Designing a nanobody against an ACT domain protein

A site built largely from beta strands poses a mixed chemical problem: a binder must cover exposed hydrophobic side chains while accommodating the charges and backbone groups between them. Here that surface belonged to an ACT domain-containing protein from a Deltaproteobacteria bacterium, and the binder was a nanobody (VHH). All structures were modeled, so every effect on binding should be read as a prediction, not a measurement.

Target sequence, possibly one domain of the protein: METLKQLAVFVANRPGTLAQVCQRLAENGVNILGLSVADAVDHAVLRFVVDKPAVALHVLGDAGLLVVDSDIIALQLPNRPGQLSELGRIFAEAGINIEYAYGGMGAPDRIGTLFVKVADIEKAREAVAKSGLETPGK

Starting nanobody: QVQLVETGGGLVQPGGSLRLSCTASGFTVYSNYMTWYRQAPGKQRELVAVILAYEDKSNYTDSVRGRFTISRDNTKNMVYLQMNSLKPEDTAVYYCNVFGSSSWGQGTQVTVSS

This is the structural model for those sequences.
């Protein structure tokens, strides 16, 4: 389990807006590790996990975008039936609410990365460690 | 139904302060991205401040950074905008909203004049 920075970027929901943000990140050597779009009629929240969050904050802020950073956990999970149910059960038993999650599980039987937002990251770290959720063959 | 009621606007001298309040009903402010917008006469409505869902992290446009503070009270289901060091350029109707919503309250007028 890793703790990474997520950037929430608040944009007008127009054609090409996501591409423009992504291109600006690419031009500054920032790689996107995860992406989620929460879309509405006139506006969107773009959620990015990036390899260089300090650079991304600076670049997007200089472009006049509203950006807020927060901590998010990254879990390495095999793409098998029941893995997300097991995560949900482990966190529920530990009293951990999953506020939201996104990412890709990859091809079947491959390891995927799930980004999970929780209030208490250290409590989540302990629950994951005790459960063996990221242990191969579990 | 989603409802938003803005209060706390008024006439204030430059350098003054106001605290705007937003009462939300029909949804929970904690689980939503909450925002303040403003609209000056003859201009488009602009996003001024945002506070994240589930945490008290916020950000602002450059024109208000360091002067305005967005906050919320989850017990009362309310959002606030503390406005300090007010300038004539801050004169506008102020609206709170759930980010991305096209449903607007009446807003509250803020007038900053000498």
């Amino acid at each position: 389990m890793e703790t990474l920075k997520q950037l929430a970027v608040f944009v007008a929901n127009r054609p090409g807006t996501l591409a423009q943000v992504c291109q600006r990140l690419a031009e500054n050597g920032v790689n996107i590790l995860g992406l989620s779009v929460a879309d509405a009629v006139d506006h969107a929240v773009l959620r990015f996990v990036v390899d260089k969050p300090a650079v991304a904050l600076h670049v997007l802020g200089d472009a006049g975008l509203l950006v807020v950073d927060s901590d998010i956990i990254a879990l390495q999970l095999p793409n098998r039936p029941g893995q997300l149910s097991e995560l949900g059960r482990i966190f529920a038993e530990a009293g951990i609410n999953i506020e939201y999650a996104y990412g890709g599980m990859g091809a079947p039987d491959r390891i995927g990365t799930l980004f999970v937002k929780v209030a208490d990251i250290e409590k989540a770290r302990e629950a994951v460690a005790k459960s063996g959720l990221e242990t191969p063959g579990k | 139904q989603v409802q938003l009621v803005e209060t706390g606007g008024g006439l204030v001298q430059p350098g003054g302060s106001l605290r705007l309040s937003c009462t939300a009903s029909g949804f929970t402010v904690y689980s939503n991205y909450m925002t303040w917008y403003r609209q000056a006469p003859g201009k488009q409505r602009e996003l001024v401040a945002v506070i994240l869902a589930y945490e008290d992290k916020s950000n602002y446009t450059d024109s208000v950074r360091g002067r305005f503070t967005i906050s919320r009270d989850n017990t009362k289901n309310m959002v606030y905008l503390q406005m300090n060091s007010l300038k004539p350029e801050d004169t506008a109707v102020y609206y709170c909203n759930v980010f991305g919503s096209s449903s607007w309250g009446q807003g509250t007028q803020v007038t900053v004049s000498s």

Numbering is sequential along each chain and follows no antibody scheme. At the start, all three binding loops (CDR1, CDR2 and CDR3) touched target F10, while framework residues met target H43 and L66. Each step made substitutions in the current lead, the best nanobody up to that point.

1. Y to Q at position 30 in CDR1, together with V to F at position 50 in CDR2, lowered predicted affinity. Binder Y30 had only grazed target E99, while V50 had rested against target F10. The variant could not be placed reliably on the target, so crowding by the larger ring was only a possible explanation. The starting design remained the current lead.

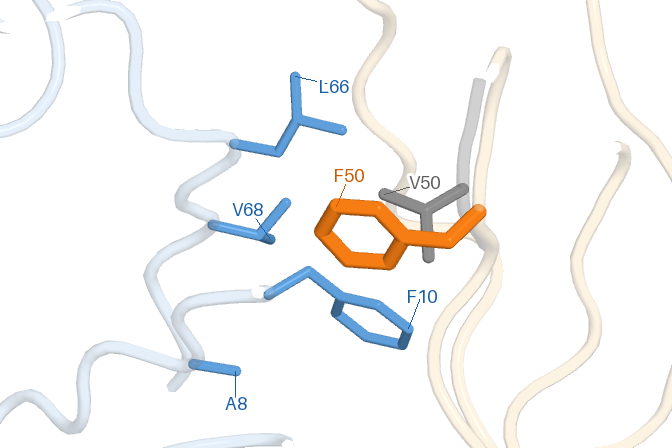
V to F at position 50, with the old side chain gray, the new one orange, and target A8, F10, L66 and V68 blue. Only one of the repeated predictions is pictured each time, with dashes for its possible hydrogen bonds; the text counts only contacts that most of the models share.

2. Y to D at position 33 in CDR1 raised predicted affinity greatly, and this variant became the current lead. The tyrosine had lain against target F10 and V45 and hydrogen-bonded to target R47. Aspartate kept contact with F10 and formed a salt bridge with R47. Pairing the arginine with a full negative charge probably outweighed the loss of the ring.

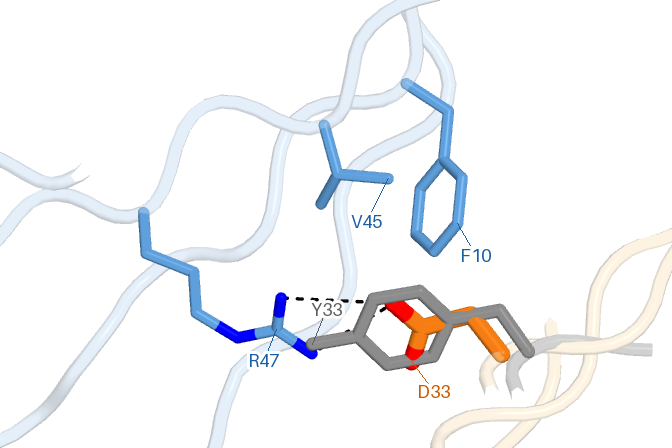
Y to D at position 33, beside target F10, V45 and R47.

3. E to L at position 55 in CDR2 and G to R at position 100 in CDR3 were disfavored by the calculation and dropped. Glutamate had made a hydrogen bond to target S70 and a salt bridge to target K117, which leucine could not supply. Arginine found no stable partner, although binder K57 gained a salt bridge to target D69. The lost polar bonds were a plausible cause, but neither substitution was tested alone.

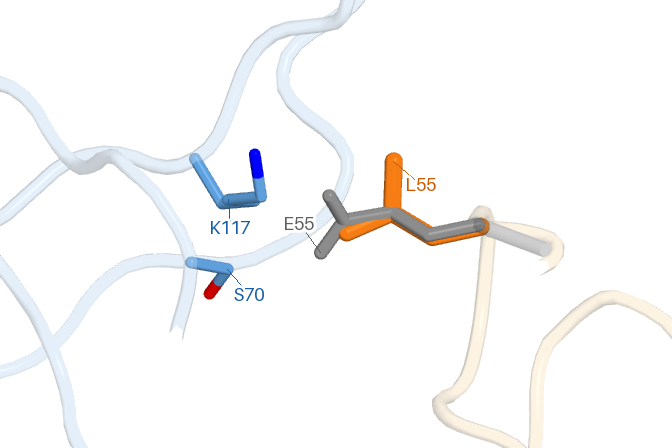
E to L at position 55, beside target S70 and K117.

4. L to V at position 52 in CDR2 left predicted affinity about the same. Both side chains touched target F10 and V68, suggesting that a smaller hydrophobic residue could cover this patch adequately. The current lead kept leucine.

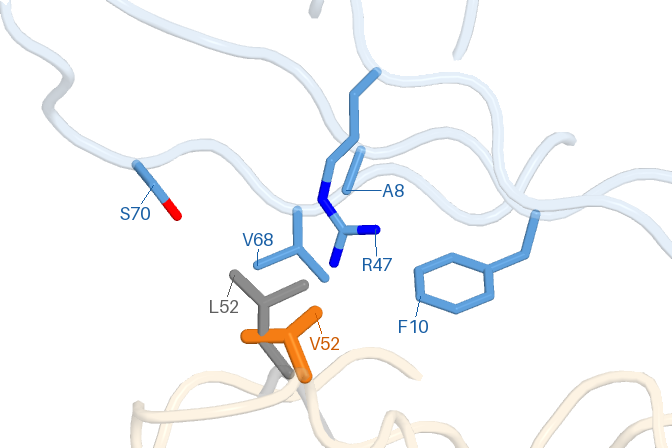
L to V at position 52, near target F10, R47 and V68.

5. With Y to I at position 54 and E to Q at position 55, both in CDR2, predicted affinity fell. Tyrosine had lain against target E99 and Y100, whereas isoleucine met target E99 and A119. Neutral glutamine exchanged the bonds to target S70 and K117 for a hydrogen bond to the backbone of target D71. Either loss could have mattered, and neither substitution was kept.

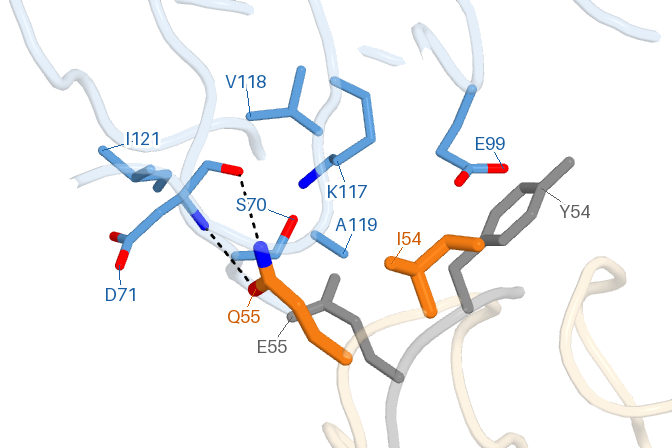
Y to I at position 54 and E to Q at position 55, among target S70, D71, E99, K117 and A119.

6. The calculation disfavored N to I at position 59 in CDR2. Asparagine had hydrogen-bonded to the backbone of target V67. Isoleucine touched target F10, L66, V67 and V68 but lost that bond, and the salt bridge from binder E55 to target K117 also disappeared. Broader hydrophobic contact apparently did not repay the polar losses, so asparagine stayed.

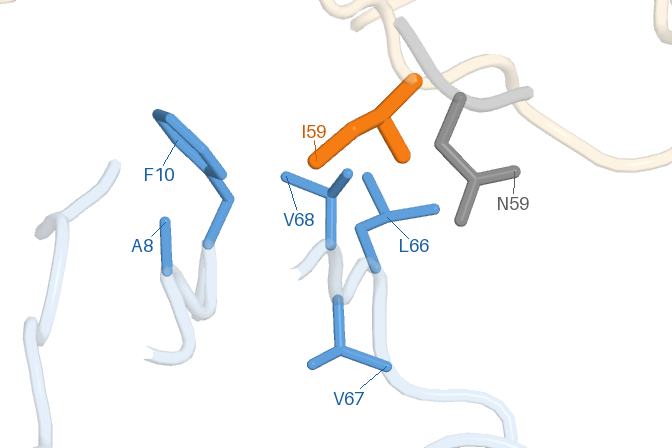
N to I at position 59, with target F10, L66, V67 and V68.

7. Y to L at position 54 reduced predicted affinity and was discarded. Leucine kept contact with target E99 but met target K117 in place of Y100. Binder E55 lost its hydrogen bond to target S70, while binder K57 gained a salt bridge to target D69. Hydrophobic character alone seemed insufficient to replace the broad tyrosine ring.

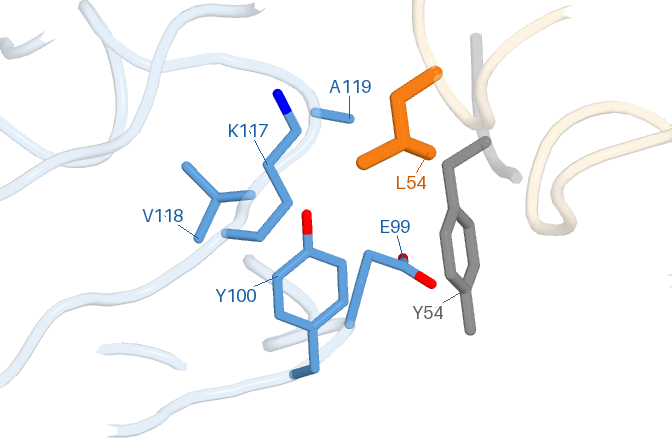
Y to L at position 54, near target E99, Y100 and K117.

8. G to D at position 100 was favored by the calculation and entered the current lead. Glycine had made only glancing contact with target D39 and A40, and aspartate merely brushed A40. These contacts did not explain the gain.

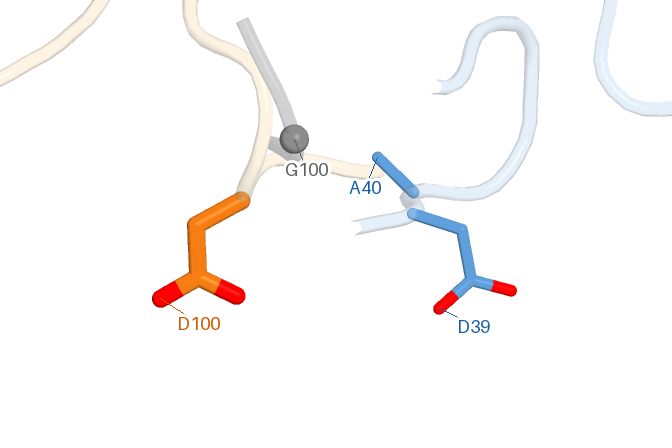
G to D at position 100, beside target D39 and A40.

9. S to G at position 102 in CDR3 made no appreciable difference to predicted affinity. Serine had rested on target V41, which glycine scarcely reached, so that contact probably contributed little. The current lead retained serine.

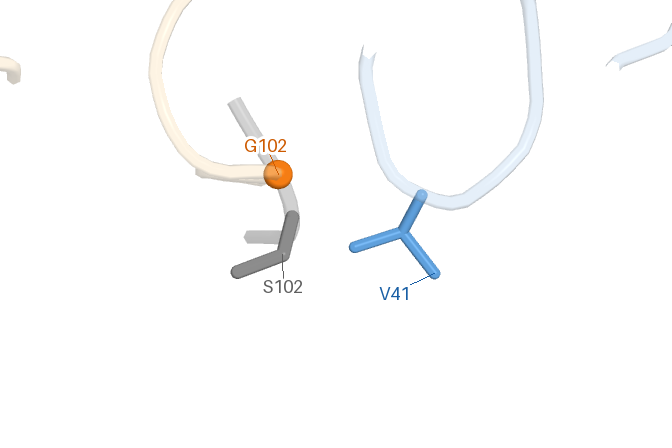
S to G at position 102, next to target V41.

10. After K to F at position 57 in CDR2 and F to R at position 99 in CDR3, predicted affinity fell sharply. Lysine had touched target V68 and S70 and bonded to the backbone of target D69. Phenylalanine had covered target H43 and V45, with a main-chain hydrogen bond to target A40. No trustworthy complex emerged, and the loss could not be assigned to either substitution. Both were dropped.

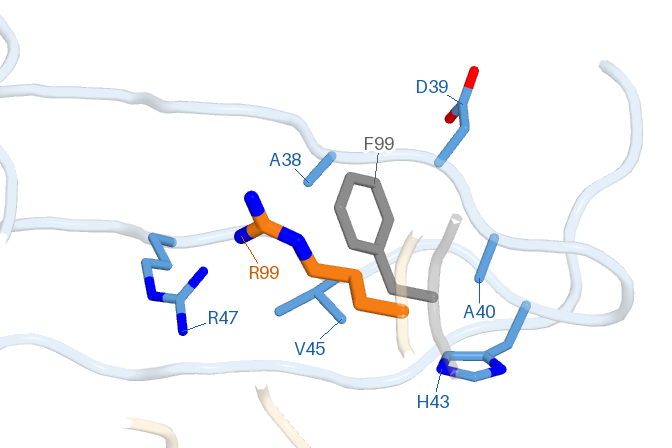
F to R at position 99, among target D39, A40, H43, V45 and R47.

11. F to Q at position 99 and D to R at position 100 raised predicted affinity, and both passed into the current lead. Glutamine kept contact with target V45 and added target D39, giving up target H43 and the main-chain bond to target A40. Where aspartate had hardly touched the target, arginine lay against D39 and made a backbone hydrogen bond to it. Closer engagement of this acidic loop residue may have helped, but the credit belonged to the pair.

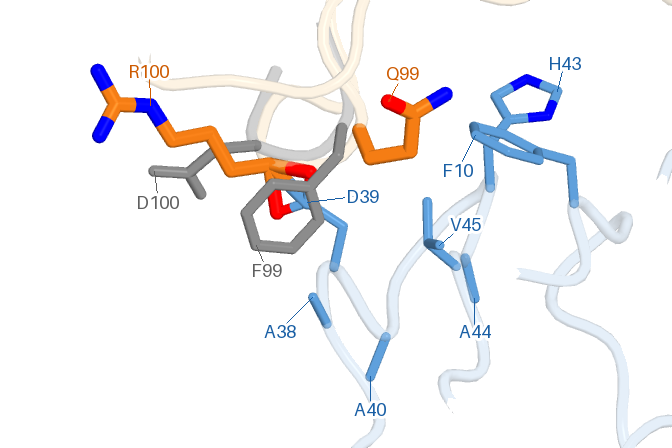
F to Q at position 99 and D to R at position 100, with target D39, A40, H43 and V45.

12. L to N at position 52 was disfavored by the calculation and was not retained. Asparagine still touched target V68 and gained a hydrogen bond to the backbone of target D69, but left target F10. Binder Y37 also lost its bond to target H43, and binder Y54 its contact with target Y100. Since valine had been tolerated, this position appeared to need nonpolar character more than a particular size.

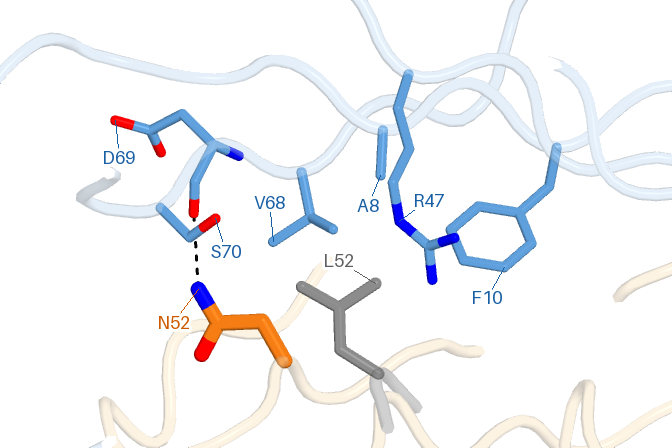
L to N at position 52, near target F10, V68 and D69.

13. Y to H at position 54 brought a large fall in predicted affinity. Tyrosine had bonded to the backbone of target E99 while lying against that residue and target Y100. Histidine hydrogen-bonded to E99 but lost Y100, and binder E55 lost its bond to target S70. The smaller, more polar ring seemed unable to maintain this arrangement, and tyrosine stayed.

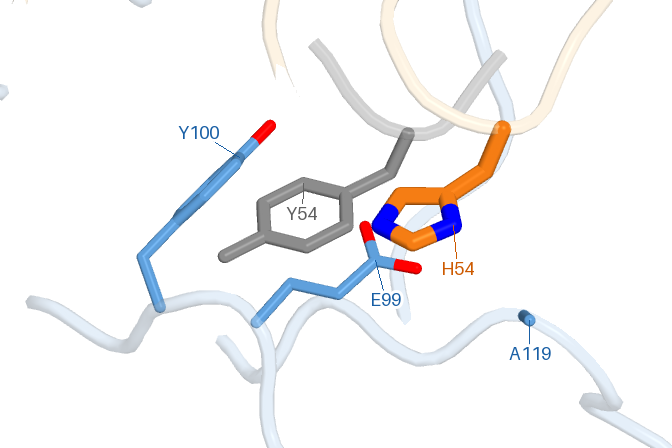
Y to H at position 54, beside target E99, Y100 and A119.

14. Y to R at position 54 was strongly disfavored by the calculation, leaving the current lead unchanged. Arginine touched target E99 without forming a salt bridge and missed target Y100. Hydrogen bonds from binder Y37 to target H43 and from binder E55 to target S70 also vanished, suggesting a disturbance beyond the substituted residue.

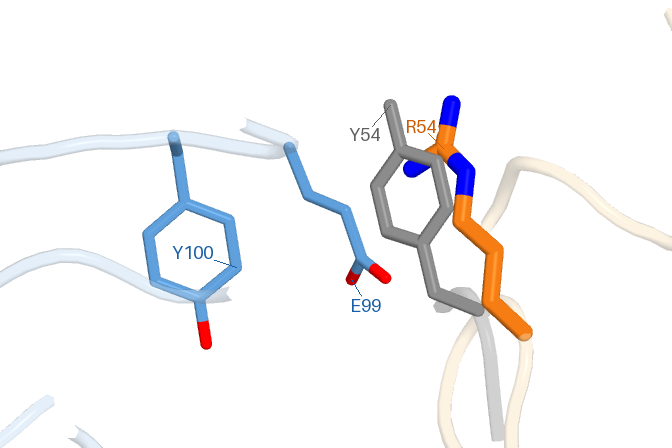
Y to R at position 54, beside target E99 and Y100.

15. Y to K at position 54, combined with N to Q at position 97 in CDR3, lowered predicted affinity steeply, and both were discarded. Lysine formed a salt bridge with target E99, yet contact with target Y100 and the bond from binder E55 to target S70 were again lost. Binder position 97 went from grazing target H43 to having no consistent partner. The new charge pair evidently could not offset the combined losses.

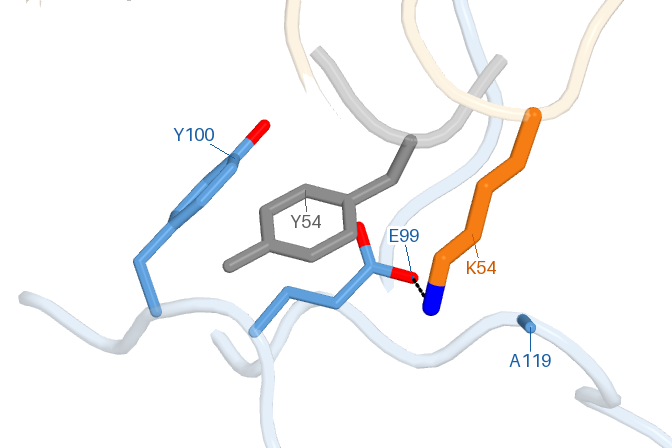
Y to K at position 54, with target E99, Y100 and A119.

16. The calculation strongly disfavored D to F at position 33 with S to N at position 102, and neither was kept. Phenylalanine touched target F10, V45 and R47 but could not reproduce the aspartate's salt bridge to R47. Asparagine settled against target V41, which serine had only skimmed in the current lead. Given step 2, the missing negative charge was the likelier cause.

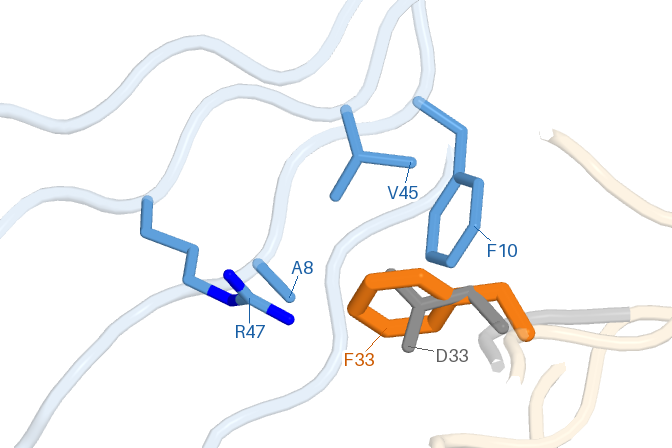
D to F at position 33, among target F10, V45 and R47.

17. With Y to L at position 30 and K to Y at position 57, predicted affinity fell far below that of the current lead. Binder Y30 had been marginal at target E99, whereas K57 had lain along target V68 and S70 and bonded to the backbone of target D69. The variant had no dependable bound model, so its contacts could not be compared, and it was set aside.

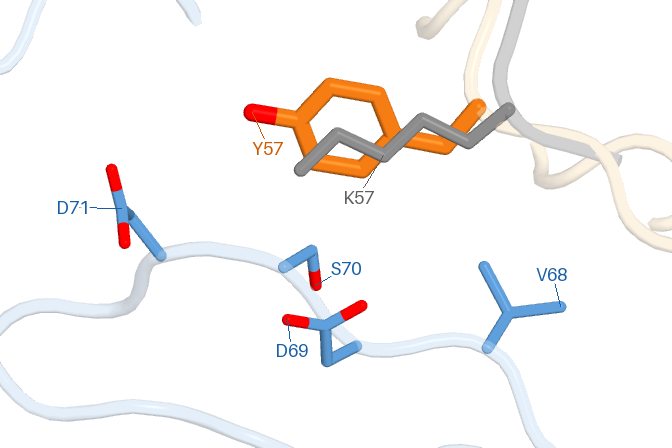
K to Y at position 57, along target V68, D69, S70 and D71.

The best design overall came from step 11, with predicted affinity far above the start and a confidently modeled interface. Its net substitutions were Y to D at position 33, F to Q at position 99 and G to R at position 100.

Final nanobody: QVQLVETGGGLVQPGGSLRLSCTASGFTVYSNDMTWYRQAPGKQRELVAVILAYEDKSNYTDSVRGRFTISRDNTKNMVYLQMNSLKPEDTAVYYCNVQRSSSWGQGTQVTVSS

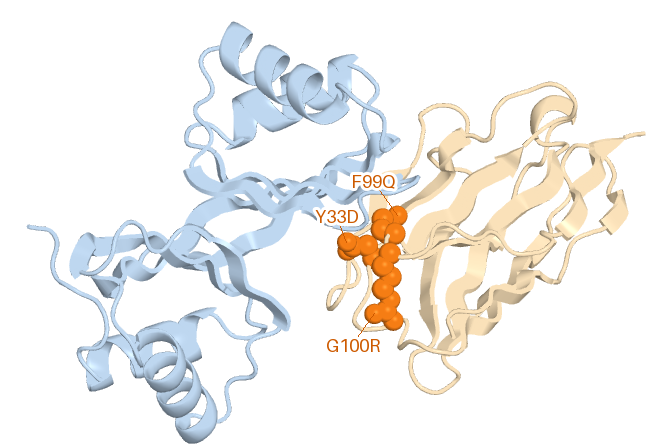
The final complex, with the target pale blue, the binder pale orange, and side chains that differ from the start as orange spheres.

Above all, the predictions favored aspartate at binder position 33, opposite target R47, and tyrosine at binder position 54, against target E99 and Y100. Every replacement of that tyrosine, whether aliphatic, basic or histidine, lost both the Y100 contact and the neighboring hydrogen bond to target S70, so those effects could not be separated. Binder position 52 was best kept aliphatic over target F10 and V68, and position 59 as an asparagine bonded to the target backbone.

Evidence from paired substitutions was less direct. It favored binder E55 facing target K117, and binder Q99 with R100 beside target D39, although aspartate had also improved on glycine at position 100, so no simple charge rule applied there. It also cautioned against aromatic residues at binder positions 50 and 57, which appeared only in variants without a reliable complex. Overall, the calculation favored nonpolar cover for target F10 surrounded by matched polar partners, and disfavored trading those partners for hydrophobic bulk.